# Designing a minibinder against an HNH endonuclease

A phenylalanine projects from a helix of the target, an HNH endonuclease from Cyanobacteriota, and forms a hydrophobic patch with nearby valines and an isoleucine. A 79-residue helical minibinder is modelled against this surface. Structures and outcomes alike are computed, not measured: each effect comes from comparing the scores of predicted interfaces.

Target sequence, possibly a single domain: MTDETRQEIAKILEKELSLRKVIPARRKGQGFQSFSEFKRTIGSAGTGYAWHHIVGQTTSNLQKFGAPAIHHTGNIVKLEHGKNTIHQEITNFYNSIQPDLTGSDRMTVRQWVGTQSFEEQQDFGIRVIKVIGGTV

Starting binder: QSLAAALLAAASGSSSKKPEDYTMDERIIIAYAESQEAPLRRLAKKIMKDPSIKKFGVDDEDEVFDDLMELVVKRAMSQ

The predicted pose of the binder on its target:
Amino acid sequence: MTDETRQEIAKILEKELSLRKVIPARRKGQGFQSFSEFKRTIGSAGTGYAWHHIVGQTTSNLQKFGAPAIHHTGNIVKLEHGKNTIHQEITNFYNSIQPDLTGSDRMTVRQWVGTQSFEEQQDFGIRVIKVIGGTV
Amino acid sequence: QSLAAALLAAASGSSSKKPEDYTMDERIIIAYAESQEAPLRRLAKKIMKDPSIKKFGVDDEDEVFDDLMELVVKRAMSQ
């Protein structure tokens, strides 16, 4: 395959990946008692975007770490939302079973990461965003 | 080993490793790239019919797929 042909293929792929931008919730560090309170204070993510928790807002995580740690500007980023977007790709990945990554053929990535400390879940979540979206 | 792992090894200038010897970043890259196989196979089929590609005489869908997978792995590694 010629270099010119590879360049045209790369342009097609880049169009497919153009919806993978990450916009951090870059604010002074602040935690909230609920996601609703976060949104009232910080605002909505806007049309075509969603707020994404790096350490997920599962019942277990809220019980273990408390709402202010989970609903924290340092734990939330803005992602493009919809079909073929980074938010959908991250969701699909967390819902998948990845035995070579987790050591389990029965746990989803989400279930596996949820067994870890806050700092370990956060580190993993940042790595996933970087791999899928290309920035954090 | 998978195509994704082989492409990661080639792009980093190393031999393939055992699964337990990969860094966390490498494990995530391999797992993500492997999860993209079906979408990239579908994209390769679509590209084979694209007029802007047909003028170059590309006739090997597997070569297109391998190129797409390499691009995905390299993009992930550049993060």

The binder's helix 2 crosses the target's Phe93, Val131 and Ile132, while helices 3 and 4 meet the target's N-terminal helix. Each round mutates the best binder so far, the incumbent, and is compared with it.

## 1. Ile28Pro

Ile28, in helix 2, rests against the target's Phe93, Phe124, Arg127, Val128 and Val131. With proline, computed binding goes down sharply, and no reliable pose emerges. Proline lacks a backbone amide hydrogen, so it probably distorts the helix as well as removing hydrophobic contact.

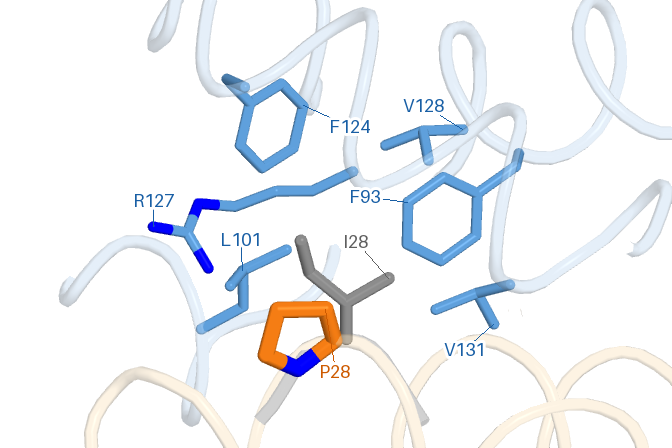
Ile28Pro laid onto the earlier pose near target Phe93, Phe124 and Val131, with the old side chain gray, the new one orange and target residues blue. Each close-up shows one of several predicted models, with close polar atoms joined by dashes; the text goes by what most predictions agree on, which may be fewer bonds.

## 2. Gln36Lys

Gln36, further along helix 2, hydrogen-bonds to the target's Glu89. Lysine leaves the score about level, so the incumbent stays. It forms a salt bridge with Glu89, while the binder's Tyr32 switches its hydrogen bond from target Arg20 to Glu89. One polar arrangement seems to replace another of similar worth.

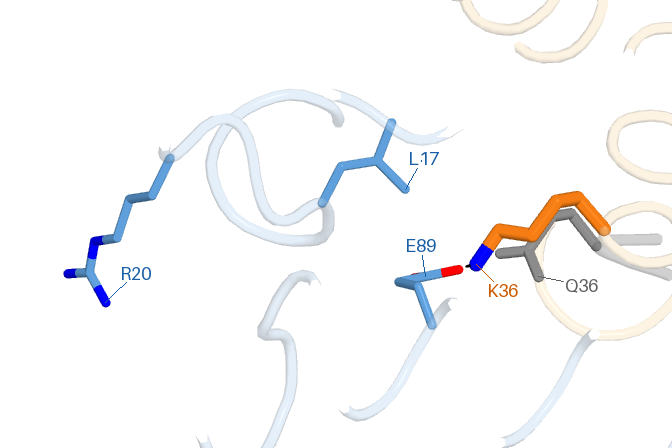
Gln36Lys beside target Arg20 and Glu89.

## 3. Phe56Gln and Arg75Phe

Phe56, in helix 3, lies on the target's Glu4, Thr5 and Glu8. Arg75, in helix 4, contacts target Leu17 and hydrogen-bonds to the backbone of Ile132 and Gly133. The double mutant is far inferior by the score. Gln56 hydrogen-bonds to Thr5 and Glu8, but Phe75 only grazes the target's Gly133 and Gly134 and has no side-chain donor for their backbone. Either mutation could be responsible.

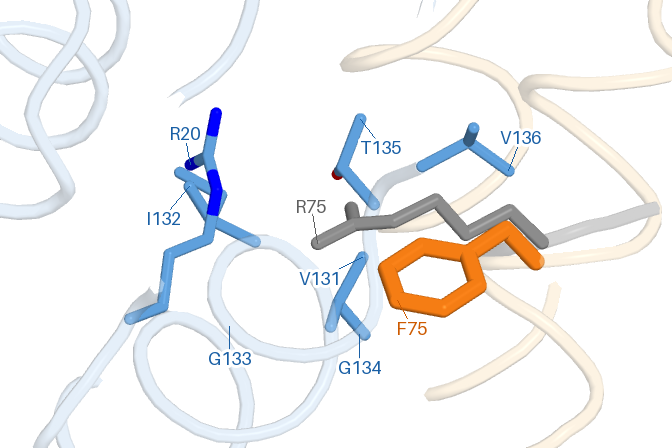
Arg75Phe near the target stretch from Val131 to Val136.

## 4. Tyr32Val and Asp67Tyr

Tyr32, in helix 2, hydrogen-bonds to target Arg20 and touches Phe93, Val131 and Ile132. Asp67, in helix 4, contacts target Met1 and pairs with Arg6. Computed binding goes up greatly, and this variant becomes the incumbent.

Val32 keeps the hydrophobic contacts and adds target Val128, while Tyr67 lies against Met1, Arg6 and Ile9. The binder's Ser35 now reaches Phe93, and its Met24 shifts to target Trp112. Better nonpolar fit plausibly outweighs the lost polar bonds, though the credit cannot be divided between the mutations.

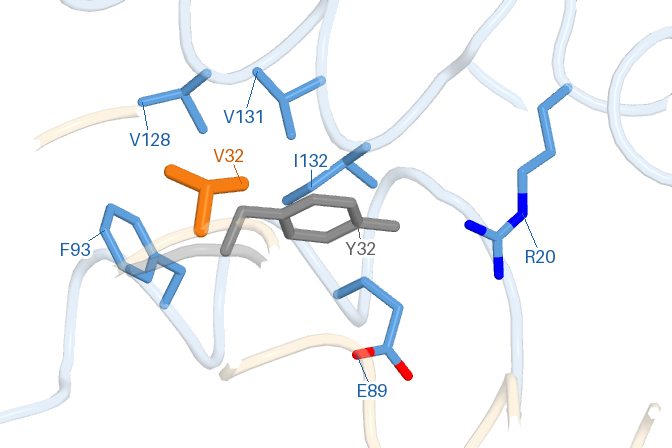
Tyr32Val among target Phe93, Val128, Val131 and Ile132.

## 5. Ile29Leu and Ala31Phe

In helix 2, Ile29 leans on target Arg127, and Ala31 sits against Phe93 and Leu101. By the score, the pair is much inferior. Leu29 just brushes target Val131, and Phe31 keeps Phe93 but loses Leu101. The binder's Val32, Ser35 and Gln36 also lose contacts. The large ring may push the helix away, although the leucine could contribute.

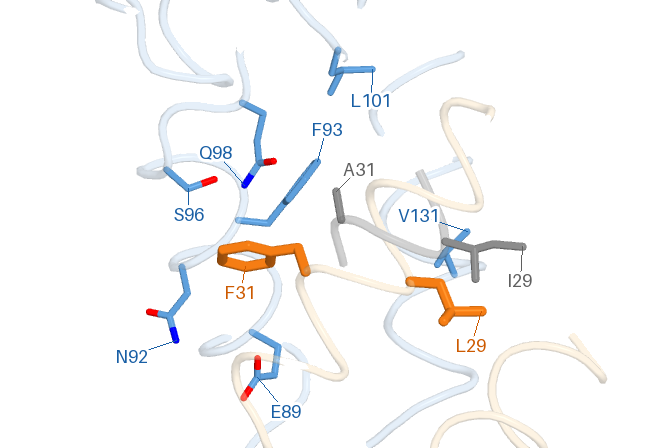
Ala31Phe and Ile29Leu near target Phe93, Leu101 and Val131.

## 6. Arg75Lys

In the incumbent, Arg75 touches target Leu17 and Gly134 and hydrogen-bonds to the backbone of Lys130 and Gly134. Lysine sends computed binding down. It makes only glancing contacts, and the binder's Gln79 loses its hydrogen bond to target Arg127. Since the charge is unchanged, arginine's reach and its broad hydrogen-bonding guanidinium group are probably what matter.

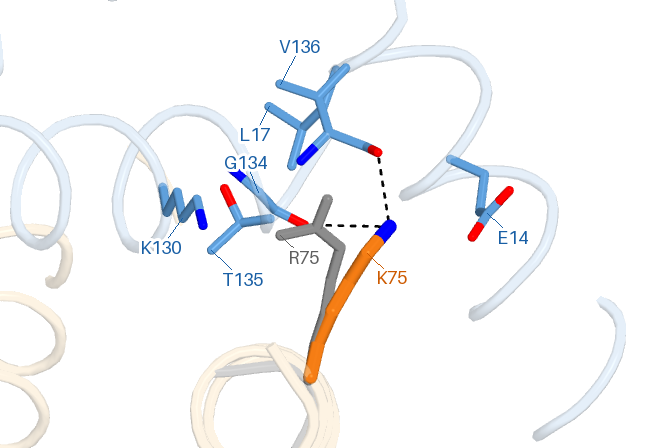
Arg75Lys near target Leu17, Lys130 and Gly134.

## 7. Ile53His and Leu68Phe

Ile53, in helix 3, contacts target Glu8 and Ile12, and Leu68, in helix 4, contacts Ile9 and Leu13. The score hardly moves, and neither mutation is kept. His53 has no lasting partner, but the binder's Leu43 and Phe56 take up Ile12, and Phe68 retains the leucine's contacts. This region seems able to repack, though opposing effects could be cancelling.

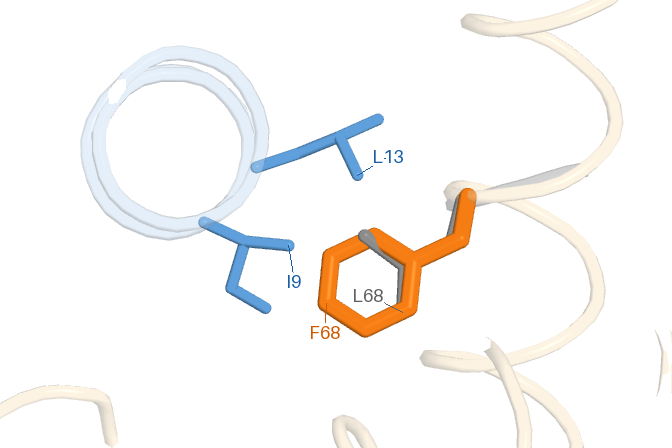
Leu68Phe against target Ile9 and Leu13.

## 8. Lys54Arg

Lys54, in helix 3, makes no consistent contact with the target. The arginine variant is superior by the score and takes over as incumbent. Arg54 has no regular partner either. Elsewhere, the binder's Arg75 gains a hydrogen bond to the backbone of target Gly133, and its Val58 leaves target Met1. The contacts do not explain the gain.

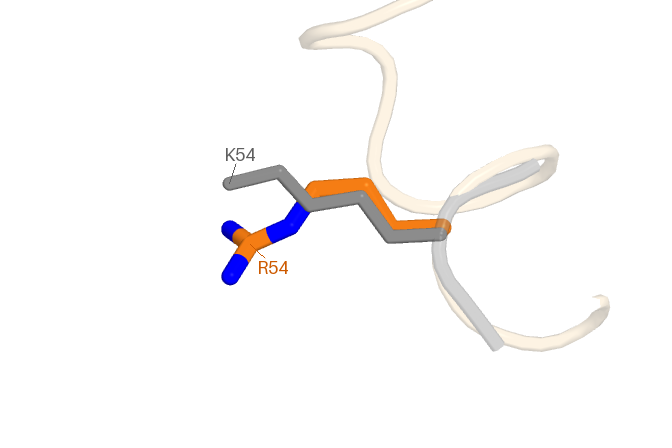
Lys54Arg, with no target residue close enough to be drawn.

## 9. Arg27Glu

Arg27, in helix 2, lightly touches the target's Asp100 and Leu101. Reversing its charge drives computed binding steeply down and leaves no dependable pose. Repulsion from Asp100 is a plausible cause, particularly as the binder's Glu34 already lies near that aspartate in the starting design. A residue can matter even when its direct contact is light.

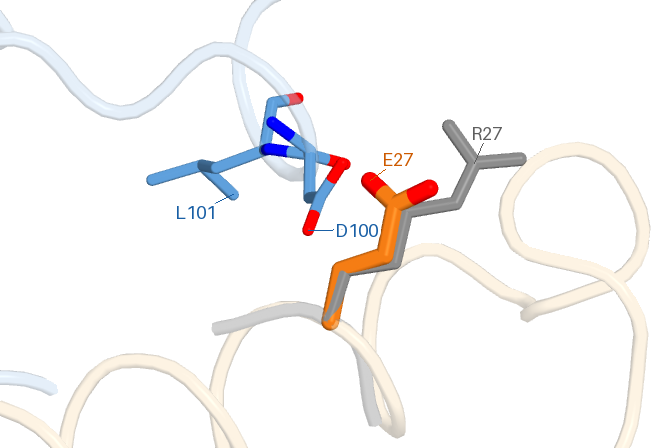
Arg27Glu laid onto the earlier pose beside target Asp100 and Leu101.

## 10. Asp25Ala and Tyr67Leu

Asp25, in helix 2, forms a salt bridge with target Arg127, and Tyr67 covers target Met1, Arg6 and Ile9. Together the mutations prove inferior by the score. Ala25 cannot make the bridge, and Leu67 keeps Arg6 and Ile9 but gives up Met1. Either loss could account for the decline, which comes despite a new salt bridge from the binder's Glu70 to Arg6.

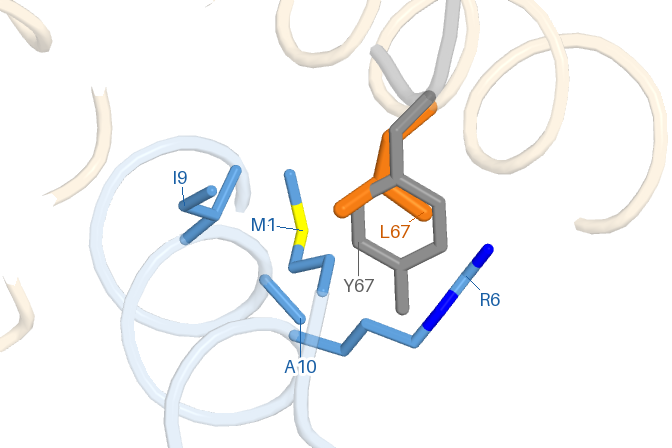
Tyr67Leu beside target Met1, Arg6 and Ile9.

## 11. Gln36Glu

Gln36 now hydrogen-bonds to both Arg20 and Glu89 of the target and touches Ile132. With glutamate, computed binding goes down by a large margin. Glu36 makes a salt bridge with Arg20, but also brings negative charge close to Glu89. That repulsion likely dominates, which fits the earlier tolerance of lysine: both glutamine and lysine can donate a hydrogen bond to Glu89.

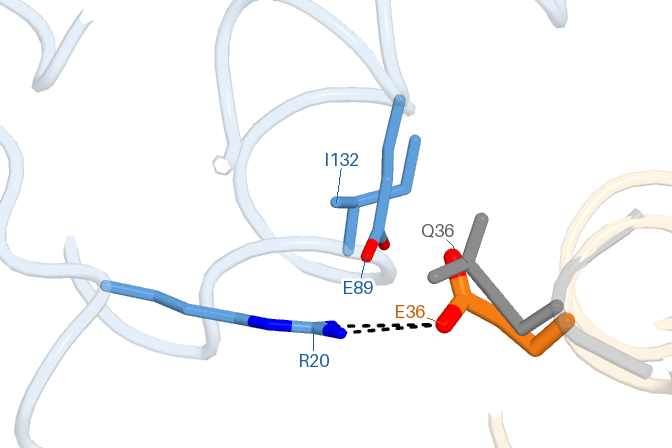
Gln36Glu with target Arg20, Glu89 and Ile132.

## 12. Ala31Thr and Leu68Lys

Ala31 nestles against target Phe93 and Leu101, and Leu68 against Ile9 and Leu13. This variant is far inferior by the score, and its placement on the target is uncertain. Lysine would put a charge on a hydrophobic surface, and branched threonine may crowd the alanine's space. Either could be enough.

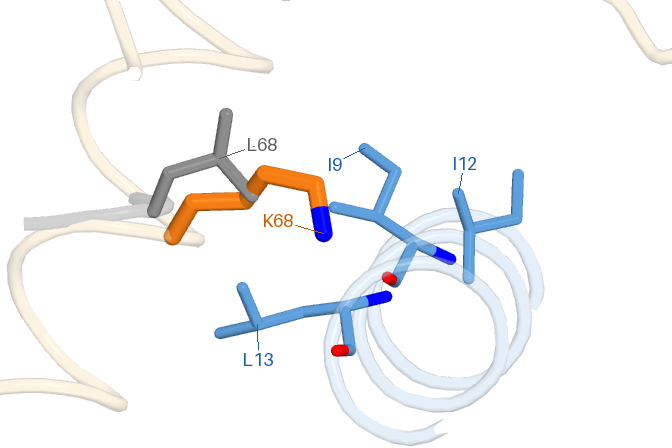
Leu68Lys laid onto the earlier pose near target Ile9, Ile12 and Leu13.

## 13. Val32Gln and Arg42Lys

Val32 sits among the target's Phe93, Val128, Val131 and Ile132, while Arg42, also in helix 2, hydrogen-bonds to target Asn84. Computed binding goes down heavily. Gln32 loses Val128 and places a polar amide among hydrophobic side chains, and Lys42 finds no stable partner. Both are reasonable suspects, and this round cannot separate them.

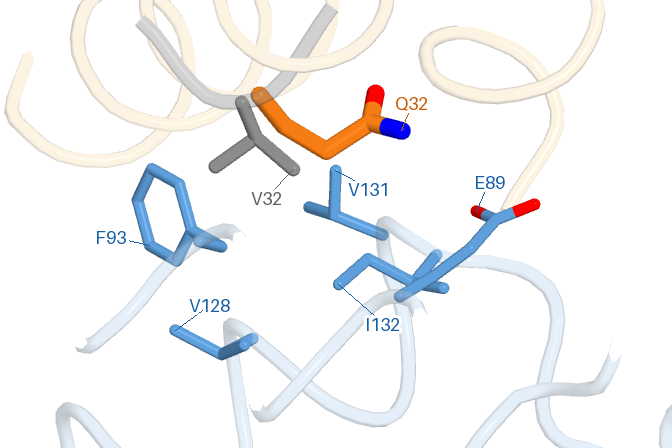
Val32Gln among target Phe93, Val128, Val131 and Ile132.

## 14. Leu43Ala

Leu43, in helix 2, lies against the target's Leu13 and Glu16. Alanine is inferior by the score. It makes no sustained contact, the binder's Lys46 loses its salt bridge to Glu16, and its Ile47 leaves target Ile12. Leucine's bulk probably helps seat this end of the helix.

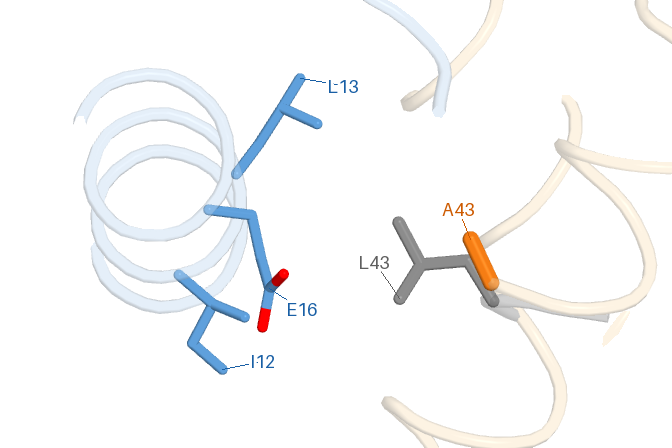
Leu43Ala near target Ile12, Leu13 and Glu16.

## 15. Val72Ile

Val72, in helix 4, only skims target Leu13 and Val131. Computed binding is essentially unchanged with isoleucine, and valine stays. The longer side chain does settle against the target's Leu13 and Leu17, so added contact need not bring a predicted gain.

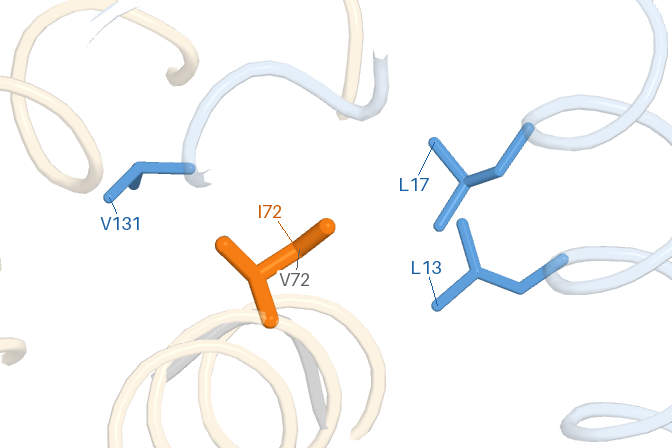
Val72Ile near target Leu13, Leu17 and Val131.

## 16. Pro39Phe

Pro39 lies within helix 2 and touches target Glu89. Phenylalanine is superior by the score and is carried forward in the new incumbent. Its ring rests on the target's Leu17 and Arg20, and the binder's Arg42 now also lies against target Asn84. Covering leucine and the flank of an arginine suits an aromatic ring, and removing proline may also steady the helix.

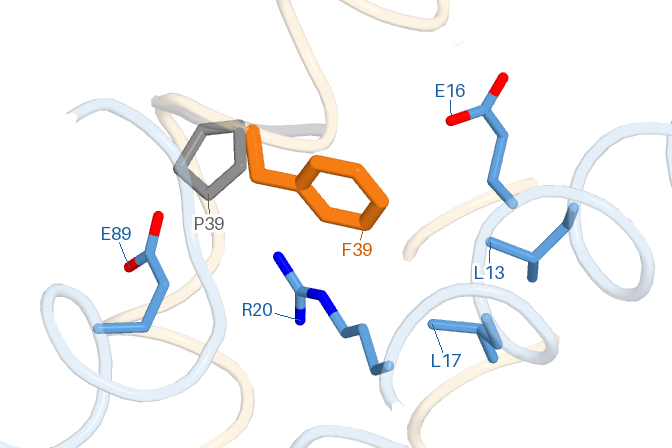
Pro39Phe near target Leu17, Arg20 and Glu89.

## 17. Lys46Glu

Lys46, in helix 2, forms a salt bridge with target Glu16. The charge reversal scores about the same, and the incumbent stands. Glu46 has no persistent contact, so it may simply turn toward solvent. The bridge appears to contribute little, suggesting that its loss is not the main cost of Leu43Ala.

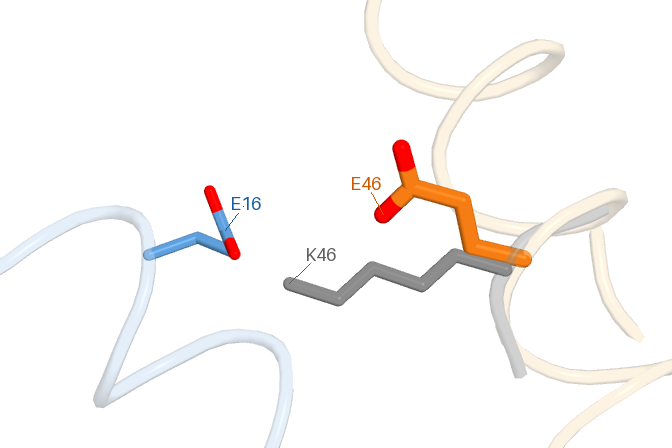
Lys46Glu with target Glu16.

## 18. Asp25Arg and Gln36Leu

Asp25 pairs with target Arg127, and Gln36 hydrogen-bonds to target Arg20 and Glu89 while touching Ile132. Here computed binding goes a long way down. Arg25 hydrogen-bonds to the backbone of target Val136 but sits next to the like-charged Arg127. Leu36 forfeits the hydrogen bonds and makes only faint contact around Ile132. Repulsion and lost polar bonds may both contribute.

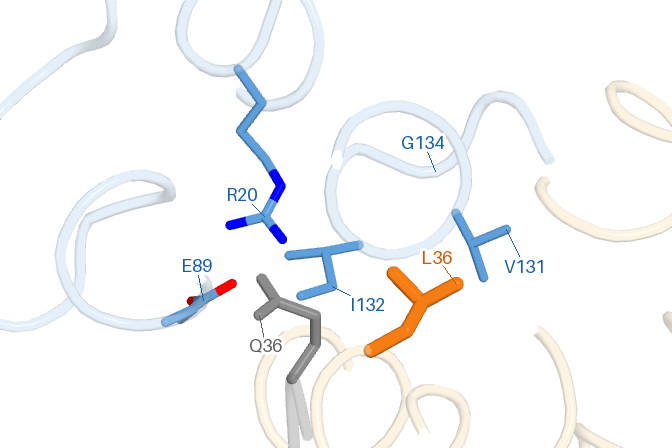
Gln36Leu near target Arg20, Glu89 and Ile132.

## What this target wants from a binder

The best design comes from round 16 and carries Tyr32Val, Pro39Phe, Lys54Arg and Asp67Tyr. It is far superior to the start by the score, and its interface is predicted with confidence.

Final binder: QSLAAALLAAASGSSSKKPEDYTMDERIIIAVAESQEAFLRRLAKKIMKDPSIRKFGVDDEDEVFDYLMELVVKRAMSQ

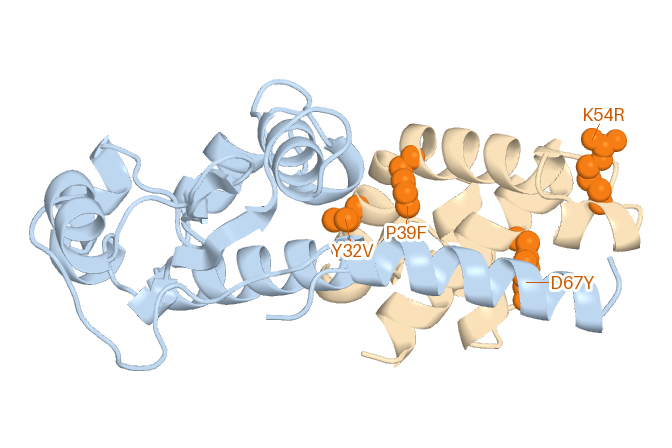
The final complex, with the target pale blue, the binder pale orange and side chains that differ from the start as orange spheres.

The predictions favor an unbroken helix 2 with compact nonpolar side chains, Ile28, Ala31 and Val32, over the target's Phe93, Phe124 and Val131 region. Further along, they favor the larger Phe39 and Leu43 against target Leu17 and Leu13. On helix 4, the binder's Tyr67 and a hydrophobic residue at 68 cover the area around target Ile9. The preferences at binder positions 31, 32, 67 and 68 rest on paired mutations and are less certain.

Among polar positions, the predictions favor a hydrogen-bond donor at 36 for target Glu89, Arg75 for the backbone near target Gly133, and Arg27 near target Asp100. Asp25 opposite target Arg127 has support only from paired mutations, and Arg54 helps for no evident reason. Binder positions 46 and 72 tolerate the changes tried.

The predictions argue against proline at 28, glutamate at 27 or 36, and shrinking Leu43. More tentatively, they disfavor bulk at 31 and polar or charged side chains at 32 and 68. A new salt bridge is no guarantee of better computed binding, especially when a like charge waits beside it.